# Antibody Fv variants against a molybdopterin synthase sulfur carrier subunit

The target is a bacterial molybdopterin synthase sulfur carrier subunit.

Target sequence: MKILYFAWLRSKIGVPTETVDLPAEVATVGDLVEWLKTRSPRHAEALANSKVVKVAVNQEHVPYDHPIAATDEVALFPPVTGG

Starting Fv, numbered sequentially along each chain: VH: EVQLVESGGGLVQPGGSLRLSCAASGFTLTDYDMNWVRQAPGKGLEWVGEIFSPSNDDTTHYAESVKGRFTISRDDSKNSLYLQMNSLKTEDTAVYYCARENDDDDDDGGYEYGLDPWGQGTTVTVSS VL: DIVMTQTPLSLSVTPGQPASISCKSSQSFGLKIMLMRFNWVLQKPGQSPQRLIYEVSNRASGVPDRFSGSGSGTDFTLKISRVEAEDVGVYYCMQILSYPTFGQGTKLEIK

Computed backbone of the complex, before any changes:
């Protein structure tokens, strides 16, 4: 699975992208976000408040109960205002 | 006004070392992620590496072609960025630019994203 | 790495005529946050690079309105409605979805 981080999520986590081997128990976006928090203190801090972390799967905005697959591309980013 | 000025370029033999400097004025360098980009003679732009702001523990990243040989650092008291280049190769011959990475606006989410400003560049020639 | 591929690599244009430069990305820019990370950069002869267009279509300060950018997904275009002598230089597309990468550059010359 390829993960892209944007904005302050990128800065806090410390990389713009990463490739991960998705554990069998991770089935949804919510599971993925919780699992990512376990990877490092930086991940835990960056992803601590799910209300400010939006997720897209294969470039489509999705809720946290959306299913994921190992071949998916996942983007994590803060809410984008329309200005 | 916001400016970046590189210095420290010169002629060096293969296997040698050189340290480039990038002086920032008109902004606090430590508030931004900073990048080095190079341009070989007659070639296009190639990203060299970056250093994140201190709030992200000065994390550095490098292009594969320079990893293990180049080190990016900064000196907050001088508002300056550095590129330490070791084990230089003829392929490292280029004009070296520092560039400021503008980040997201935390309040609005919309502003001028990109590398701005760029310095004037400093020339490194690696030749026998 | 995200590969940015420009066409053409060289353009020779009569003053007053239009010019068009294409950039294709190996990574799709399907989200607004991704489009915010697409730029065009201009390097005039003997000068350092300067930002030309940000977020696909927004002109940087001081850029004339004859420059326009467009695109989505993997396909982006820079257009100059009427080329002037001051427009000579090398144009690069650039992405910051990951570590910055640049297109090969398109050299614009006056015929």
């Amino acid at each position: 699975m390829k993960i892209l981080y944007f904005a302050w999520l990128r800065s806090k986590i410390g990389v713009p992208t990463e490739t991960v081997d998705l554990p069998a128990e991770v089935a949804t976006v919510g599971d993925l976000v919780e699992w990512l928090k376990t990877r490092s203190p930086r991940h835990a801090e960056a992803l601590a408040n799910s209300k400010v972390v939006k997720v897209a799967v294969n470039q489509e905005h999705v809720p946290y109960d959306h299913p994921i697959a190992a071949t998916d591309e996942v983007a994590l980013f803060p809410p984008v205002t329309g200005g | 006004e916001v400016q970046l000025v590189e210095s420290g370029g010169g002629l060096v033999q293969p296997g040698g070392s050189l340290r480039l400097s990038c002086a920032a004025s008109g902004f606090t360098l430590t508030d931004y992620d900073m990048n080095w980009v190079r341009q070989a003679p007659g070639k296009g732009l190639e990203w060299v590496g970056e250093i994140f702001s201190p709030s992200n523990d000065d994390t550095t990243h490098y292009a594969e072609s320079v990893k293990g040989r180049f080190t990016i650092s900064r000196d907050d008291s001088k508002n300056s960025l550095y590129l330490q280049m070791n084990s230089l190769k003829t392929e490292d011959t280029a004009v070296y630019y520092c560039a400021r990475e503008n980040d997201d606006d935390d309040d609005d989410g919309g502003y001028e994203y990109g590398l701005d400003p760029w310095g004037q560049g400093t020339t490194v020639t690696v030749s026998s | 790495d995200i590969v940015m591929t420009q066409t053409p690599l060289s353009l020779s244009v009569t003053p007053g005529q239009p010019a068009s430069i294409s950039c294709k990305s190996s990574q799709s820019f399907g989200l607004k946050i991704m489009l915010m990370r697409f730029n065009w950069v201009l390097q005039k002869p003997g000068q350092s690079p300067q930002r030309l267009i940000y977020e696909v279509s927004n002109r940087a300060s001081g850029v004339p309105d004859r420059f326009s950018g467009s695109g989505s997904g993997t396909d982006f275009t820079l257009k100059i409605s009427r080329v002037e002598a001051e427009d000579v230089g090398v144009y690069y597309c650039m992405q910051i979805l990951s570590y910055p990468t640049f297109g090969q550059g398109t050299k614009l010359e006056i015929k």

All structures and binding changes come from a computational model assessing predicted interfaces, and none is measured.

## CDR-L1 and CDR-H3

For heavy D104Y/light L31T, the model predicts impaired binding relative to the starting design, which remains the reference. Heavy Asp104 has no stable target contact, whereas light Leu31 rests against target Ala56 and Gln59. The mutant cannot be placed reliably. A shorter, more polar threonine may cover this patch poorly, but the effects of the two changes cannot be separated.

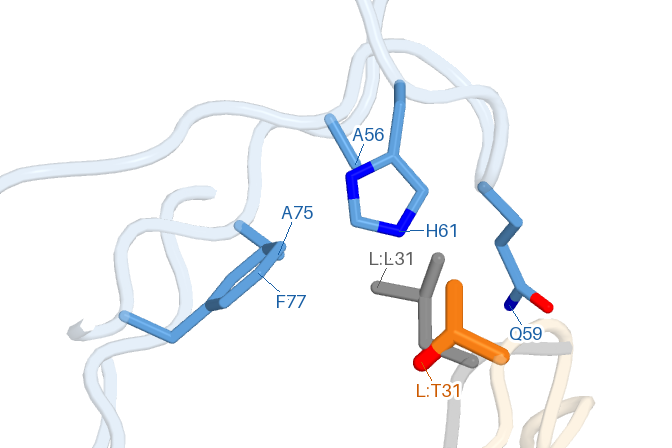
Light L31T, overlaid on the reference pose near target Ala56, Gln59 and Phe77, with the old side chain gray, the new one orange and target residues blue. The close-ups each come from a single predicted structure, whose polar contacts are dashed; a bond that most other predictions lack is treated as absent in the text.

According to the model, light M34V likely diminishes binding. Light Met34 lies against target Phe6 and Gln59, and the mutant yields no dependable structure. Valine is short and branches close to the backbone, so it may lack the reach to span these residues.

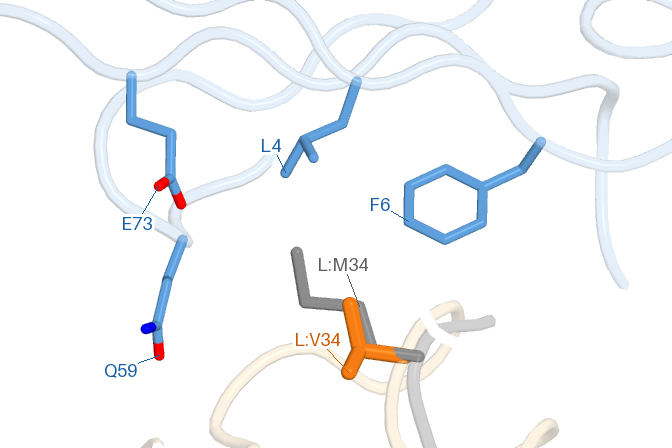
Light M34V with target Leu4, Phe6, Gln59 and Glu73.

## CDR-H2 and the light-chain loops

The call for heavy N56L/light S98W is that predicted binding is down. Heavy Asn56 touches target Ser11 and hydrogen-bonds to the target Lys12 backbone, while its own backbone bonds to target Arg42. Light Ser98 only grazes target Arg10, Pro16 and Thr17. The mutant's placement is uncertain; losing the asparagine amide or adding a bulky indole could each contribute.

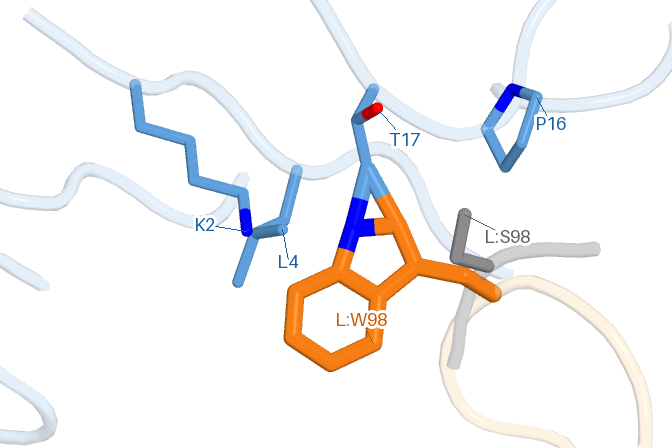
Light S98W with target Lys2, Leu4, Pro16 and Thr17.

The computed verdict on heavy F52L/light L97I is improved binding, and this mutant becomes the reference. Heavy Phe52 contacts target Ser11 and Gly14, whereas leucine keeps only Gly14. Light Ile97, like the leucine it replaces, meets target Phe6 and hydrogen-bonds through its backbone to target Arg10. Both sites stay hydrophobic. These contacts do not explain the gain, and neither change can be credited alone.

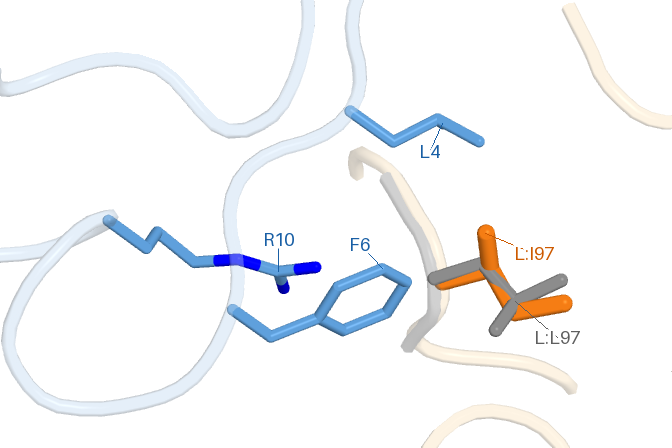
Light L97I with target Leu4, Phe6 and Arg10.

Model output for light M34F indicates severely impaired binding. No reliable pose shows what replaces the methionine's contacts with target Phe6 and Gln59. A rigid ring with no polar group may be a poor match for this partly polar site, where flexible methionine can adapt.

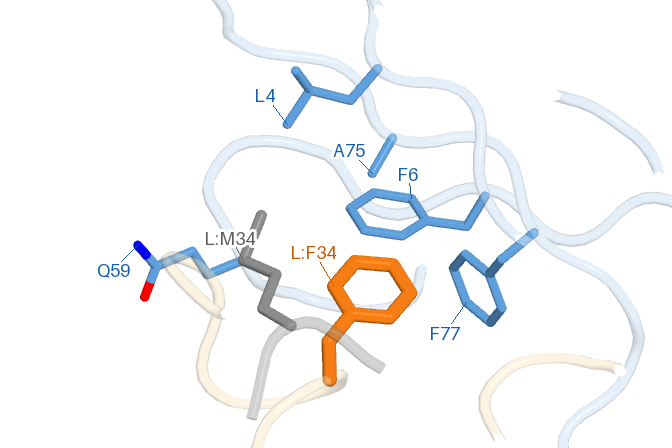
Light M34F with target Leu4, Phe6, Gln59, Ala75 and Phe77.

The model suggests that light S98V likely weakens binding. Serine only brushes target Arg10, Pro16 and Thr17, and the mutant's contacts are unresolved. Together with the tryptophan-containing mutant, this suggests that a small or polar residue suits this point in CDR-L3, although such marginal contacts establish no cause.

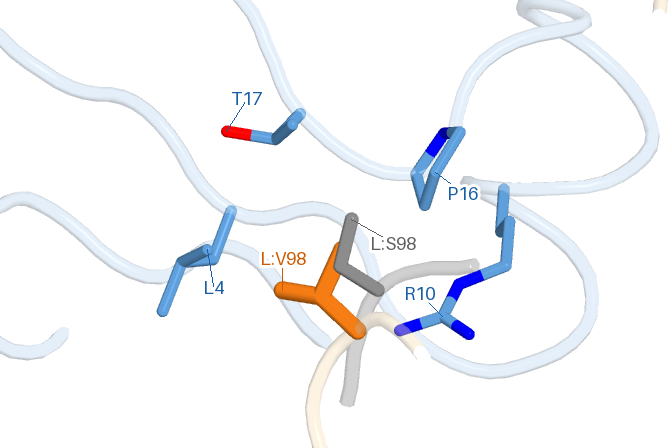
Light S98V with target Leu4, Arg10, Pro16 and Thr17.

For light G30A, predicted binding is sharply down. Light Gly30 hydrogen-bonds through its backbone to target Gln59, and the mutant has no trustworthy placement. Glycine permits backbone angles that other residues disfavor, so even one added methyl group may distort CDR-L1 or crowd its approach to the target.

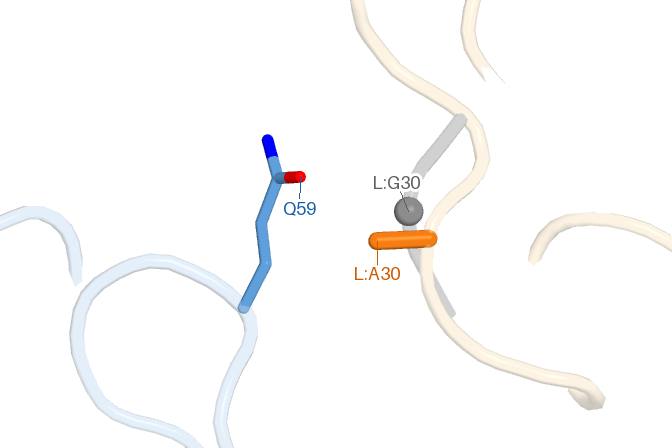
Light G30A with target Gln59.

## Around target Arg42 and Pro16

The modelled verdict on heavy D57Y/light Y99T is worsened binding. Heavy Asp57 forms a salt bridge with target Arg42, which tyrosine replaces with packing alone. Light Tyr99 lies against target Pro16, which threonine scarcely reaches. Light Ser98 now packs against that proline, while heavy Asp104 loses the contact with target Ala7 that it makes in the current reference. Losing either the charge pair or the ring against proline could account for the decline.

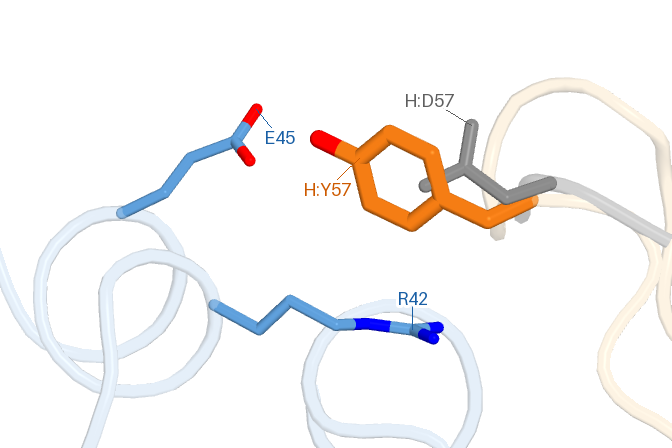
Heavy D57Y with target Arg42 and Glu45.

For light Y99M, the model reports greatly impaired binding. The change removes the ring that meets target Pro16, and the new complex cannot be modelled with confidence. Aromatic faces often pair well with proline, and both replacements tried here are consistent with a need for that flat surface.

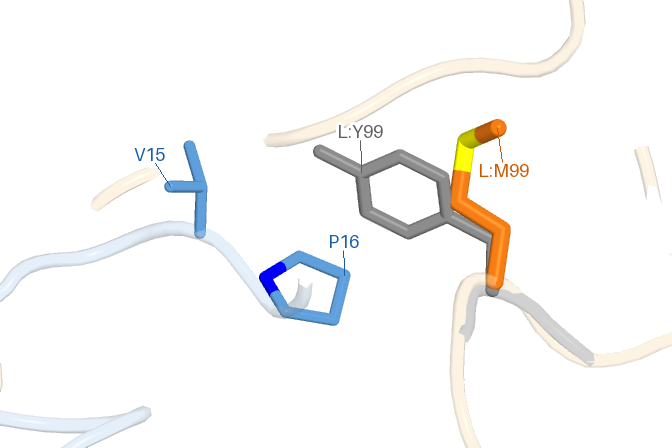
Light Y99M, overlaid on the reference pose, with target Val15 and Pro16.

Judging by the model, heavy T59Y likely has little effect on binding, and the reference is kept. Threonine hydrogen-bonds to target Arg42, whereas tyrosine packs against target Gly14 and Arg42. The heavy Asn56 backbone bond to that arginine is lost, as is the contact between heavy Asp104 and target Ala7. The added packing may roughly offset these losses.

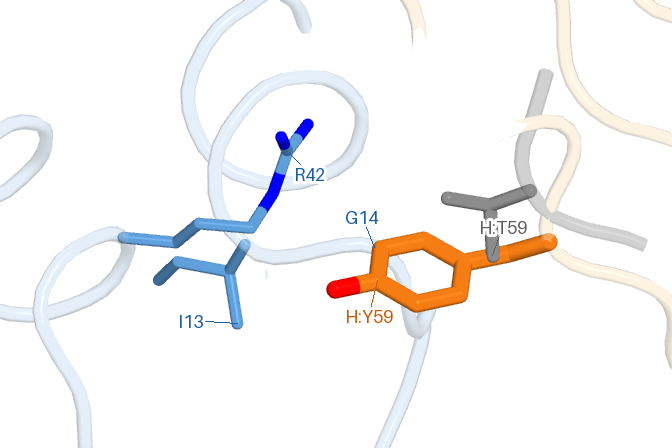
Heavy T59Y with target Ile13, Gly14 and Arg42.

## CDR-H3 and CDR-L3

The call for heavy D104L/light I96S is that predicted binding is up substantially, and both changes enter the reference. Heavy Leu104 gives up the aspartate's contact with target Ala7 and finds no stable partner. Light Ser96 retains the isoleucine's backbone hydrogen bond to target Arg10, while light Arg37 stops touching target Phe6. The contacts leave the gain unexplained. Serine might relieve crowding, or leucine might ease repulsion within the acidic CDR-H3, but neither effect is isolated.

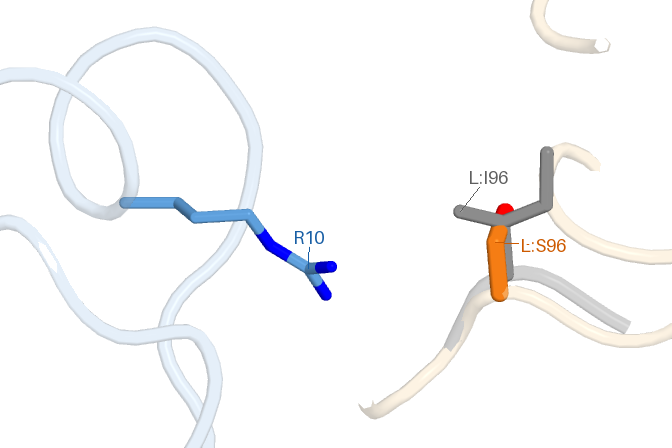
Light I96S with target Arg10.

The computed verdict on heavy G110D is improved binding, and the change is carried forward. Neither glycine nor aspartate makes a persistent target contact, so no direct interaction accounts for the result. Aspartate may restrict the flexibility of CDR-H3 or alter longer-range electrostatics.

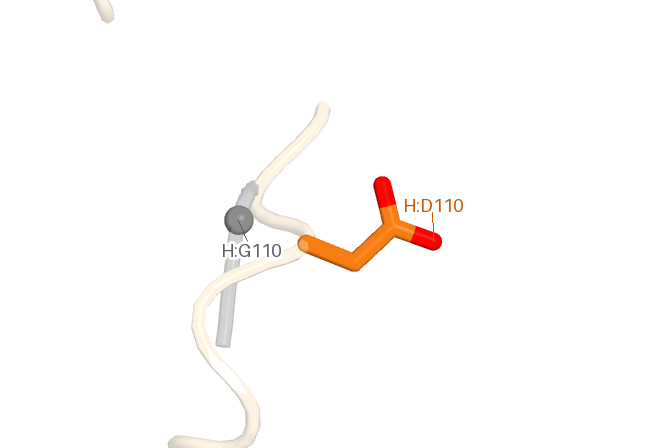
Heavy G110D, with no target residue near enough to be drawn.

## Around target Phe6 and Arg10

Model output for light I33L/S96F shows strongly impaired binding. Light Leu33 keeps the isoleucine's contacts with target Phe6 and Phe77 but exchanges target Val80 for Gly83. Light Lys32 also loses target Val80, while light Arg37 regains target Phe6. Light Phe96 preserves the backbone bond to target Arg10. Altered branching at light position 33 or added bulk at 96 could be responsible.

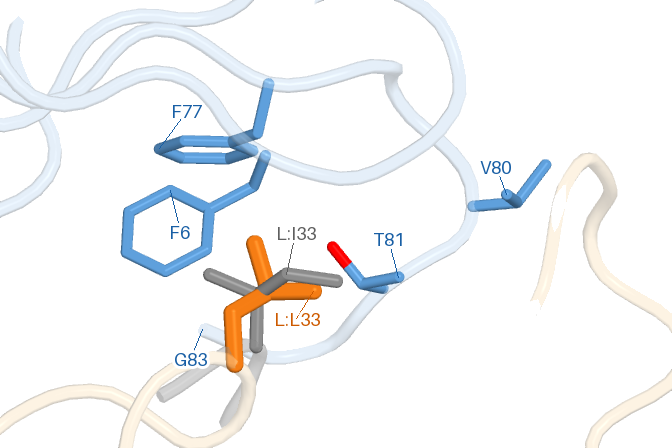
Light I33L with target Phe6, Phe77, Val80 and Gly83.

According to the model, light R37Y likely diminishes binding. Arginine lies against target Arg10 despite their like charges. Tyrosine keeps that contact, adds target Phe6 and hydrogen-bonds to the target Ala7 backbone. Elsewhere, heavy Asn56 gains a hydrogen bond to target Arg42 but leaves target Ser11, heavy Thr59 loses its bond to target Arg42, and light Lys32 leaves target Val80. These scattered losses may outweigh the attractive local chemistry.

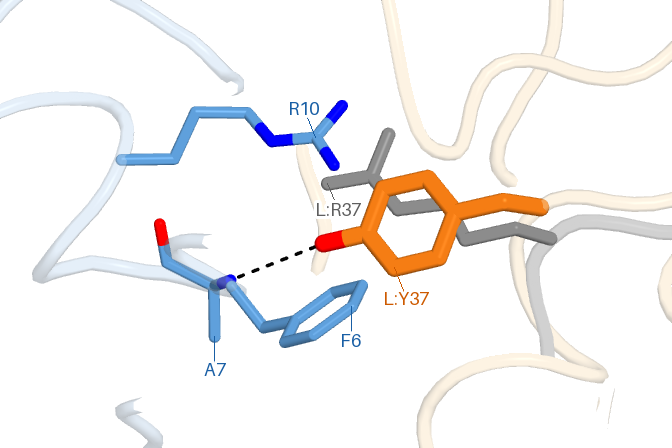
Light R37Y with target Phe6, Ala7 and Arg10.

For light M34Y, predicted binding is up, and the mutant becomes the reference. Tyrosine keeps the methionine's contacts with target Phe6 and Gln59, extends to target Leu4, Glu73 and Ala75, and hydrogen-bonds to that glutamate. Light Leu31 loses target Ala56, and light Ile97 loses target Phe6. The contrast with phenylalanine suggests that the hydroxyl makes a ring worthwhile here, although the two are tested on different references.

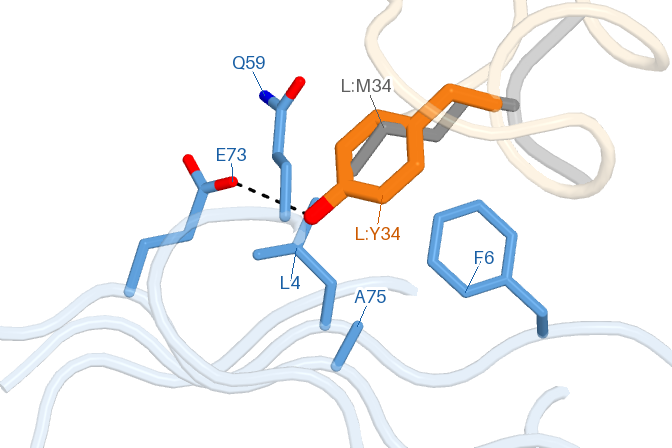
Light M34Y with target Leu4, Phe6, Gln59, Glu73 and Ala75.

## The whole interface

The best design overall carries heavy F52L/D104L/G110D and light M34Y/I96S/L97I. It is predicted to bind far better than the start, and its interface is modelled with confidence.

Final Fv: VH: EVQLVESGGGLVQPGGSLRLSCAASGFTLTDYDMNWVRQAPGKGLEWVGEILSPSNDDTTHYAESVKGRFTISRDDSKNSLYLQMNSLKTEDTAVYYCARENDLDDDDGDYEYGLDPWGQGTTVTVSS VL: DIVMTQTPLSLSVTPGQPASISCKSSQSFGLKIYLMRFNWVLQKPGQSPQRLIYEVSNRASGVPDRFSGSGSGTDFTLKISRVEAEDVGVYYCMQSISYPTFGQGTKLEIK

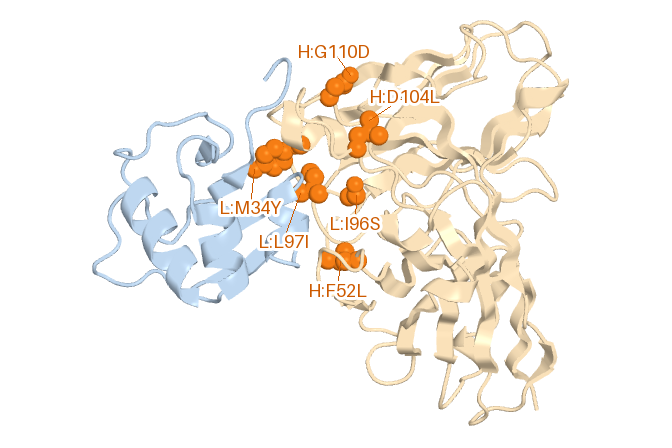
The final complex, with the target pale blue, the binder pale orange and side chains that differ from the start as orange spheres.

The predictions favor a CDR-L1 that covers the target's strands with both hydrophobic and polar contacts. Light Ile33 meets target Phe6 and Phe77, and light Tyr34 combines broad packing with a hydrogen bond to target Glu73. Light Gly30 and Leu31 engage target Gln59. Light Gln27 and Ser28 add hydrogen bonds, although no mutant tests them.

In CDR-L3, the model favors backbone bonds from light positions 96 and 97 to target Arg10, serine at 98 and possibly at 96, and an aromatic ring at 99 against target Pro16. Heavy Asn56, Asp57 and Thr59 give target Arg42 polar and acidic partners, with tyrosine tolerated at heavy position 59. Heavy Asp110 is preferred despite having no stable contact.

The predictions argue against alanine at light position 30, valine or phenylalanine at 34, tyrosine at 37, added bulk at 98 and loss of the ring at 99. Extra local contacts do not reliably improve predicted binding, so each change is best judged across the whole interface.